Biochemist: How does a binder grip a surface where greasy strand side chains lie beside polar loops and exposed backbone? That is the problem on the cyanophage baseplate Pam3 plug gp18 domain-containing protein, and our binder is a nanobody.

The target sequence is: MEKMNQIVISALPFQEFSCVLDGQNCVIRLRQVAEYLFCDLMVEGVQIFAGRRCCVGTDINCYPTPLFSGRLFFVDTLGNSDPQYEGLNSRWILIYEEAGNAVTTAGN

The starting nanobody is: QLQLVESGGGLVQAGGSMRLSCAASGTSSIVDMGWHRQAPGKQRELVAKILLENIDYDDSVKGRFTISRDNTKNTVYLQMNSLKVEDTAVYYCAAWGVGYRPRLYWGQGTQVTVSS

Structure prediction before any mutation:
Amino acid sequence: MEKMNQIVISALPFQEFSCVLDGQNCVIRLRQVAEYLFCDLMVEGVQIFAGRRCCVGTDINCYPTPLFSGRLFFVDTLGNSDPQYEGLNSRWILIYEEAGNAVTTAGN
Amino acid sequence: QLQLVESGGGLVQAGGSMRLSCAASGTSSIVDMGWHRQAPGKQRELVAKILLENIDYDDSVKGRFTISRDNTKNTVYLQMNSLKVEDTAVYYCAAWGVGYRPRLYWGQGTQVTVSS
């Protein structure tokens, strides 16, 4: 079984939604500013990061903490470009990958 | 990194069937595999994809084409039934590899020609 999940989102220039990741209540905010998409993440009421630029294939959670250590990234199903709001959830898919036990256990 | 090798293309009469295969090899895990096509003078368009466990088809092929994946062989198939002349195109396999170089990888393409 893959430990990755698609997070269903909308093709909107601004959105905020709740989801459960690794059993934790999360709030994700996505906002388009010019040609850049930015992400904010709150986990159990604690802000983990804000204003993080979404680049294709790059883990948005680049500094994992004990509170949230999974990987969060976009896949471009048509190419290798950074996400744009018009193509969210169709061209660009938001993926969450659960953290393993150790840093070296990708996929555990 | 991934290498993708398509097979199964060729000439077929309208109303006929054809099965394409795409084998992936390399060091990257794969999160998305699918088929795209490019007809002469047109832009490359998505035909079908499997992302994780979700399957999506272009409206023009729904009910006629079936995508499937054999994870033990890292192979994706496209079964094309009730083929039409407008299905004529070069069909490309694409796969998103995760890990060191996360990106979309492409195959070389295989020609599918549907004659009336």

Structural biologist: The structures and outcomes here are all computational predictions, rather than measured results. Numbering is sequential along each chain and follows no antibody scheme. Each step makes swaps in the incumbent, the best design so far, and is compared with it.

Biochemist: Take R103K/L104Y, in CDR3. Arg103 grazes the target's Asn80, while Leu104 rests on target Leu78 and Gly79 and makes a backbone hydrogen bond to Asn80. What happens?

Structural biologist: The calculation disfavors it and gives no reliable pose. Lysine preserves the charge, so tyrosine is the bigger chemical change, but either could be responsible.

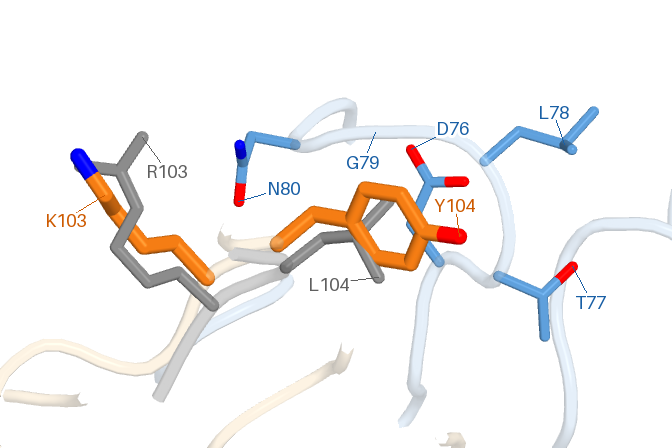
R103K/L104Y near target Leu78, Gly79 and Asn80, with old side chains gray, new ones orange and target residues blue. Only one of the repeated predictions is pictured each time, with dashes for its possible hydrogen bonds; the discussion ignores those that don't recur across predictions.

Biochemist: What about K49L/W96L? Lys49 in CDR2 touches target Thr77, and Trp96 in CDR3 covers target Val56, Val75 and Asp76.

Structural biologist: This is predicted to impair binding greatly, and the placement becomes uncertain. Leucine may cover the two valines less well than a broad ring.

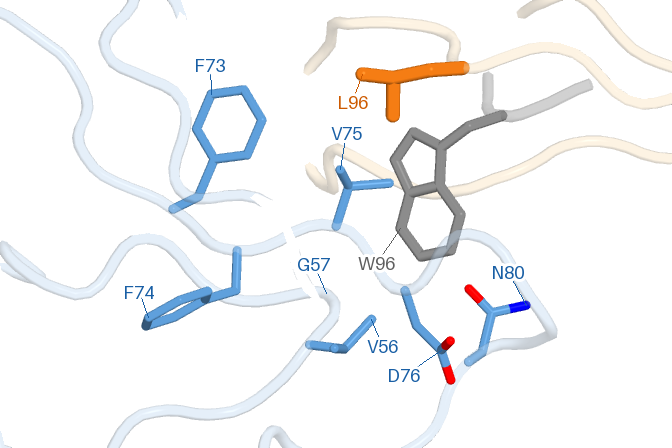
W96L beside target Val56, Val75 and Asp76.

Biochemist: D32E/R103H changes two marginal contacts: Asp32 in CDR1 with target Thr77, and Arg103 with target Asn80. Do they matter?

Structural biologist: The pair is disfavored by the calculation. No dependable pose emerges, and such light contacts don't explain the loss.

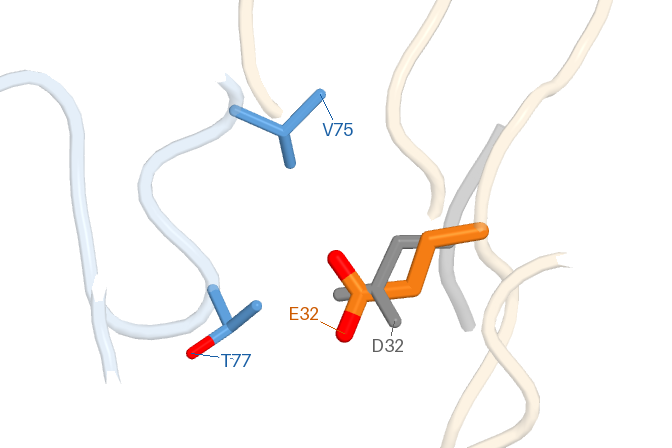
D32E near target Val75 and Thr77.

Biochemist: And K49Y/R103L, replacing the lysine on target Thr77 and the arginine near target Asn80?

Structural biologist: Predicted binding suffers badly, with no trustworthy geometry. Two positive charges disappear, which might matter near the target's aspartates, though neither makes a modelled salt bridge.

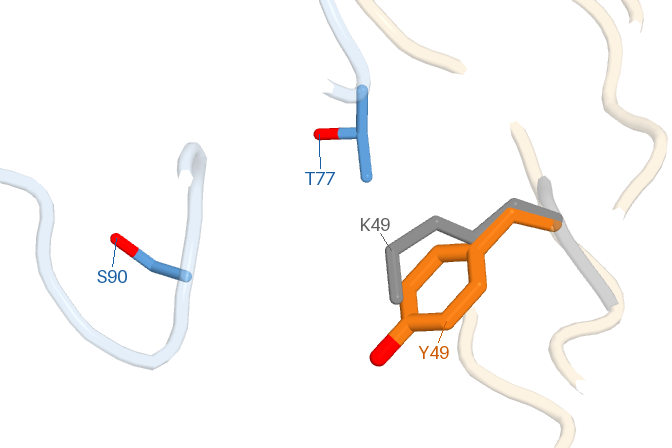
K49Y, laid onto the earlier design's pose, near target Thr77 and Ser90.

Biochemist: W96M/R103G replaces the ring on the target's valines and the arginine near its Asn80. Where does that lead?

Structural biologist: It is predicted to impair binding, and the pose is in doubt. Flexible methionine may miss the ring's flat face, or glycine may loosen the loop.

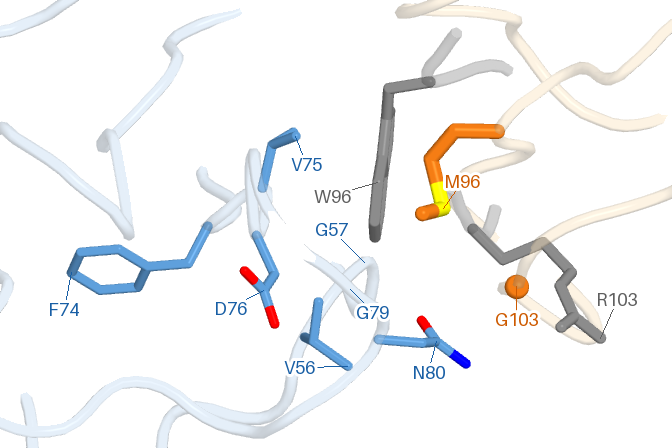
W96M/R103G near target Val56, Val75, Asp76 and Asn80.

Biochemist: And V98F/P102N, in CDR3? Val98 sits against target Met4 and Phe73, and Pro102 against target Gly57.

Structural biologist: The calculation disfavors this pair and cannot place it with confidence. Phenylalanine may crowd the site, or losing proline may relax the loop's shape.

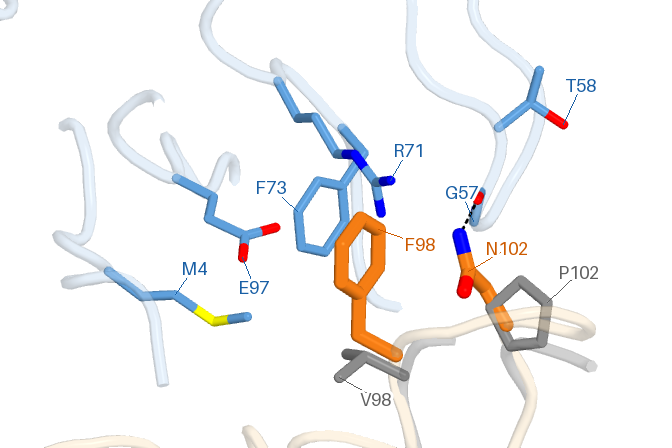
V98F/P102N near target Met4, Gly57 and Phe73.

Biochemist: W96F/L104F replaces the tryptophan on target Val56, Val75 and Asp76, and the leucine on target Leu78 and Gly79. How does it fare?

Structural biologist: The calculation strongly favors it, making it the incumbent. Phe96 keeps the tryptophan's partners. Phe104 keeps the leucine's, including the backbone bond to target Asn80, and also reaches target Thr77. Meanwhile, the binder's Lys49 leaves Thr77 and its framework His36 leaves Leu78. Flat, nonpolar phenyl rings may fit both the valine patch and the adjoining loop more snugly, but the credit belongs to the pair.

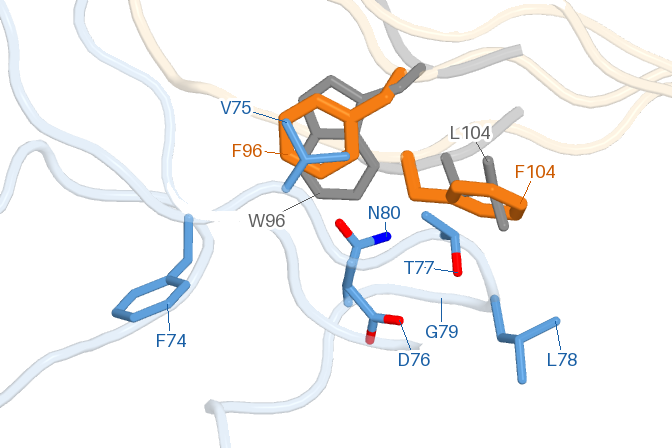
W96F/L104F along the target stretch from Phe74 to Asn80.

Biochemist: From there, what does D32E/F104Y do? Asp32 skims target Val75 and Thr77, and Phe104 lies along the target loop from Thr77 to Gly79.

Structural biologist: It is predicted to impair binding severely, leaving the pose unresolved. Tyrosine's hydroxyl may be hard to accommodate, or the longer acid may intrude. Both appear separately in earlier disfavored pairs.

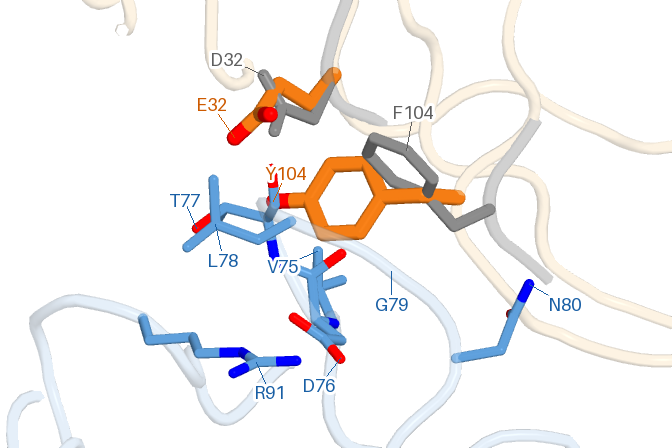
D32E/F104Y, laid onto the earlier design's pose, near target Val75, Thr77, Leu78 and Gly79.

Biochemist: How about F96H/Y100W? Phe96 sits on the target's valine patch, while Tyr100 in CDR3 just brushes target Arg71.

Structural biologist: The calculation strongly disfavors it and offers no firm placement. Histidine's polar ring probably suits the valines poorly, although the bulkier tryptophan could contribute.

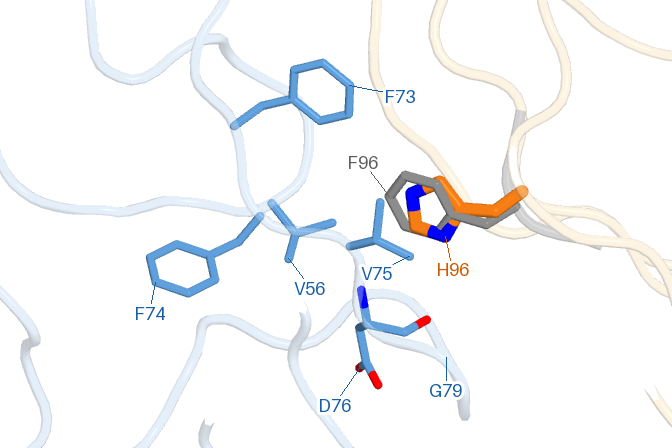
F96H beside target Val56, Val75 and Asp76.

Biochemist: L52Y/N54F falls in CDR2. Leu52 contacts target Met4, Asn5, Gln6 and Ile95. Asn54, originally hydrogen-bonded to that Gln6, now only grazes it. The result?

Structural biologist: A large predicted loss of binding, with no clear pose. Two aromatic rings may be too bulky against these strands.

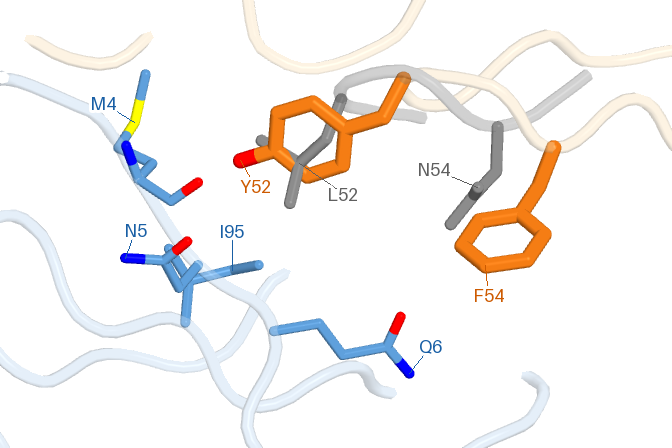
L52Y/N54F near target Met4, Asn5, Gln6 and Ile95.

Biochemist: V98Q/F104L replaces the valine on target Met4 and Phe73, and the ring against the target's Leu78 loop. What follows?

Structural biologist: It is disfavored by the calculation. Gln98 keeps Phe73 and hydrogen-bonds to the backbone of target Gly57, but loses Met4. Leu104 gives up target Thr77, which the binder's Lys49 touches again. The new hydrogen bond apparently doesn't repay the lost packing.

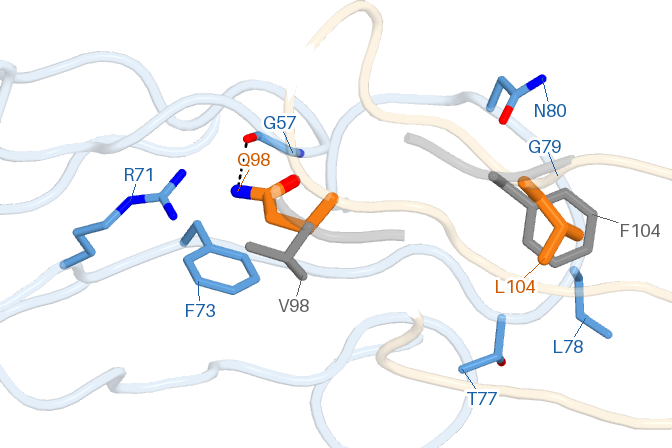
V98Q/F104L near target Gly57, Phe73, Thr77 and Leu78.

Biochemist: And S29P/F104L? Ser29 in CDR1 hydrogen-bonds to target Glu2, and Phe104 spans target Thr77 to Gly79.

Structural biologist: Predicted binding is about unchanged, so the incumbent stays. Pro29 trades the hydrogen bond for contact with target Met1. Leu104 loses Thr77, but the binder's Lys49 regains it and His36 returns to target Leu78. Leucine thus seems workable at 104, and unless proline masks a cost, glutamine is the likelier problem in V98Q/F104L.

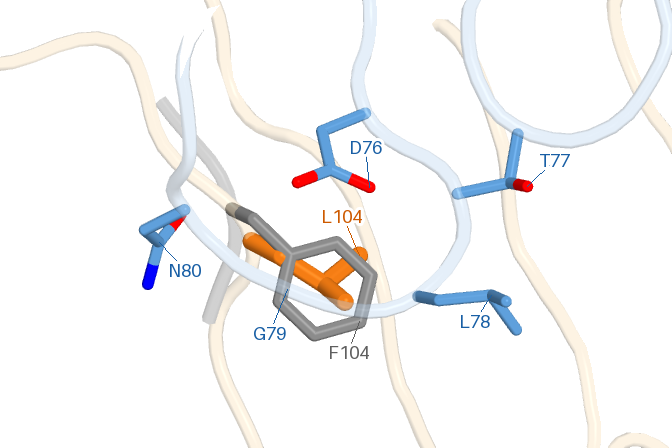
F104L beside target Thr77, Leu78, Gly79 and Asn80.

Biochemist: What of D32E/L51W? Asp32 lies at the edge of target Val75 and Thr77, and Leu51 in CDR2 meets target Ile93.

Structural biologist: The calculation disfavors it heavily, without settling on a pose. Tryptophan may overcrowd a simple aliphatic contact, but Glu32 again confounds the reading.

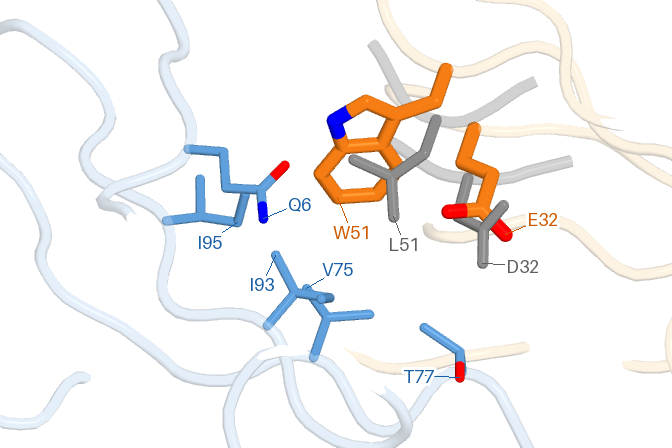
D32E/L51W near target Val75, Thr77 and Ile93.

Biochemist: F96W/V98N alters the ring on the target's valines and the valine on target Met4 and Phe73. How does that compare?

Structural biologist: It is predicted to impair binding. Trp96 touches the same residues as phenylalanine, while Asn98 keeps Phe73 but loses Met4. That lost nonpolar contact is a plausible cause, though tryptophan may also fit less well.

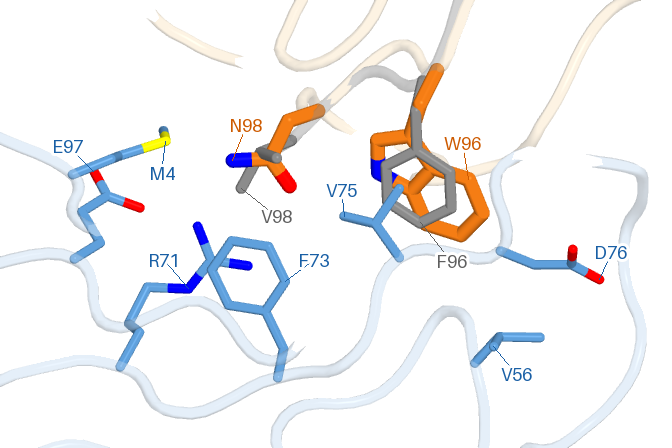
F96W/V98N near target Met4, Val56, Phe73 and Val75.

Biochemist: And L52H/F104S, changing the leucine on the target's Met4 strand and the ring on its Leu78 loop?

Structural biologist: Binding is predicted to fall sharply, and the arrangement is uncertain. Polar replacements probably weaken packing at two separate patches.

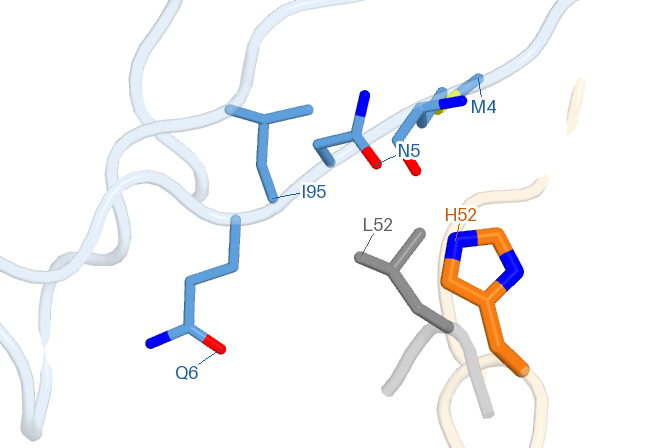
L52H, laid onto the earlier design's pose, near target Met4, Asn5, Gln6 and Ile95.

Biochemist: In L51R/F96I, the old leucine touches target Ile93 and the old ring covers target Val56, Val75 and Asp76. What is predicted?

Structural biologist: The calculation strongly disfavors it, with no pose to rely on. Arginine brings charge to a greasy contact, and branched isoleucine lacks a flat face. Either might hurt.

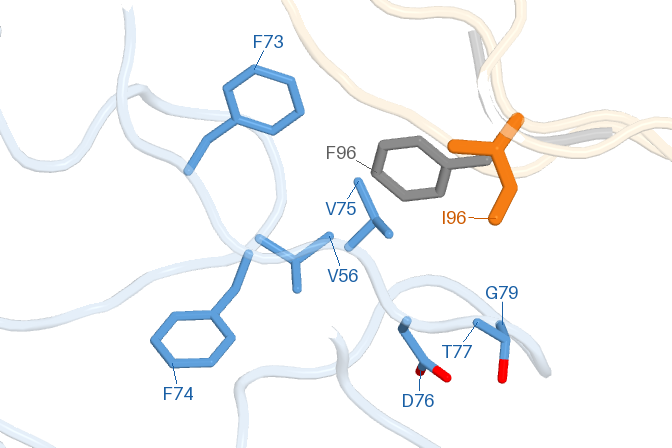
F96I beside target Val56, Val75 and Asp76.

Biochemist: L52S/R103K replaces the leucine spanning target Met4, Asn5, Gln6 and Ile95, plus the arginine skimming target Asn80. Its effect?

Structural biologist: It is predicted to impair binding greatly. The new contacts can't be read, but serine is probably too small and polar to replace leucine. The lysine's share is unknown.

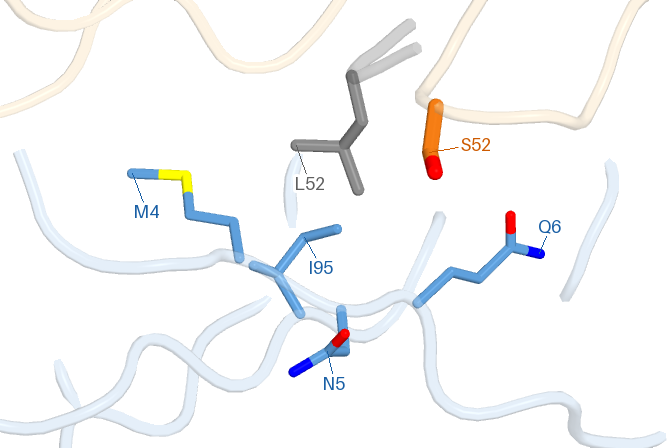
L52S near target Met4, Asn5, Gln6 and Ile95.

Biochemist: What about V98A/F104Y, given Val98 on target Met4 and Phe73, and Phe104 on target Thr77, Leu78 and Gly79?

Structural biologist: The calculation disfavors it by a wide margin. Ala98 loses Met4, and Tyr104 retains only Gly79, without the backbone bond to target Asn80. The binder's Phe96 also leaves target Asp76, although its Ser29 gains a hydrogen bond to target Glu97. Alanine seems too short, and the hydroxyl may displace the ring from the loop.

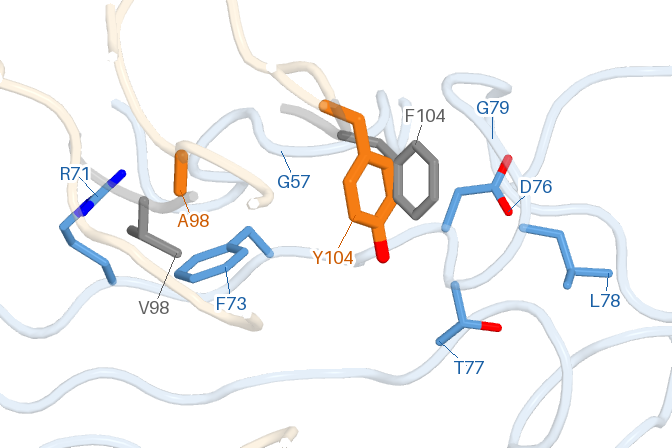
V98A/F104Y near target Phe73, Thr77, Leu78 and Gly79.

Biochemist: And Y100G/R101P in CDR3? Tyr100 only brushes target Arg71, as Arg101 does target Gly57.

Structural biologist: This is predicted to improve binding, and it becomes the incumbent. Gly100 makes a backbone hydrogen bond to Arg71, while Pro101 still just grazes Gly57. Glycine's freedom beside proline's rigidity may shape a better turn, though their effects aren't separated.

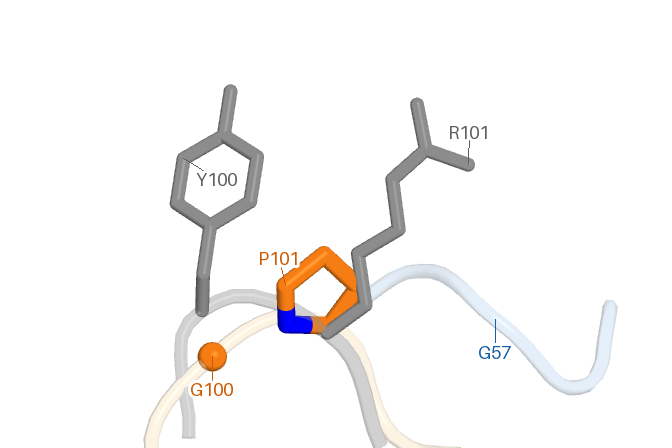
Y100G/R101P near target Gly57.

Biochemist: Which design is best overall?

Structural biologist: The one carrying W96F/Y100G/R101P/L104F, which the calculation strongly favors over the start and places confidently.

Its sequence is: QLQLVESGGGLVQAGGSMRLSCAASGTSSIVDMGWHRQAPGKQRELVAKILLENIDYDDSVKGRFTISRDNTKNTVYLQMNSLKVEDTAVYYCAAFGVGGPPRFYWGQGTQVTVSS

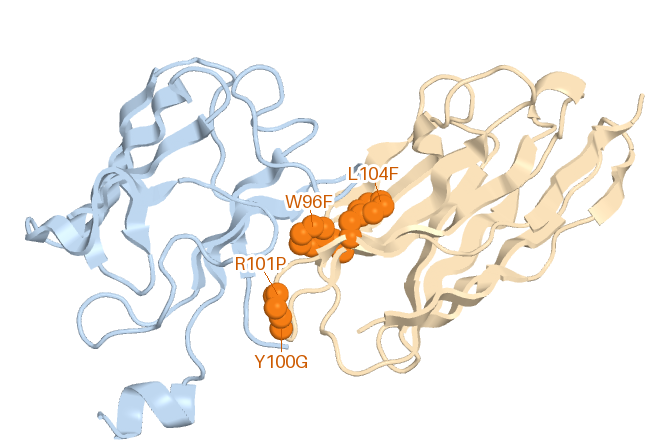
The final complex, with the target pale blue, the binder pale orange and side chains differing from the start as orange spheres.

Biochemist: So what does this target want?

Structural biologist: The predictions favor nonpolar packing supported by backbone hydrogen bonds. On the binder, that means Phe96 over the target's valines, and phenylalanine, or perhaps leucine, at 104 along its Leu78 loop. They favor keeping Val31 on target Met4 and Val75, Val98 on target Met4 and Phe73, Leu51 on target Ile93, and Leu52 on the target's Met4 strand. The binder's Gly100, Pro101 and Pro102 form a stretch whose backbone hydrogen-bonds to target Arg71 and Gly57. The predictions argue against tyrosine or serine at 104, aliphatic residues or histidine at 96, and polar or much bulkier groups at 51, 52 and 98, although each warning rests on paired swaps.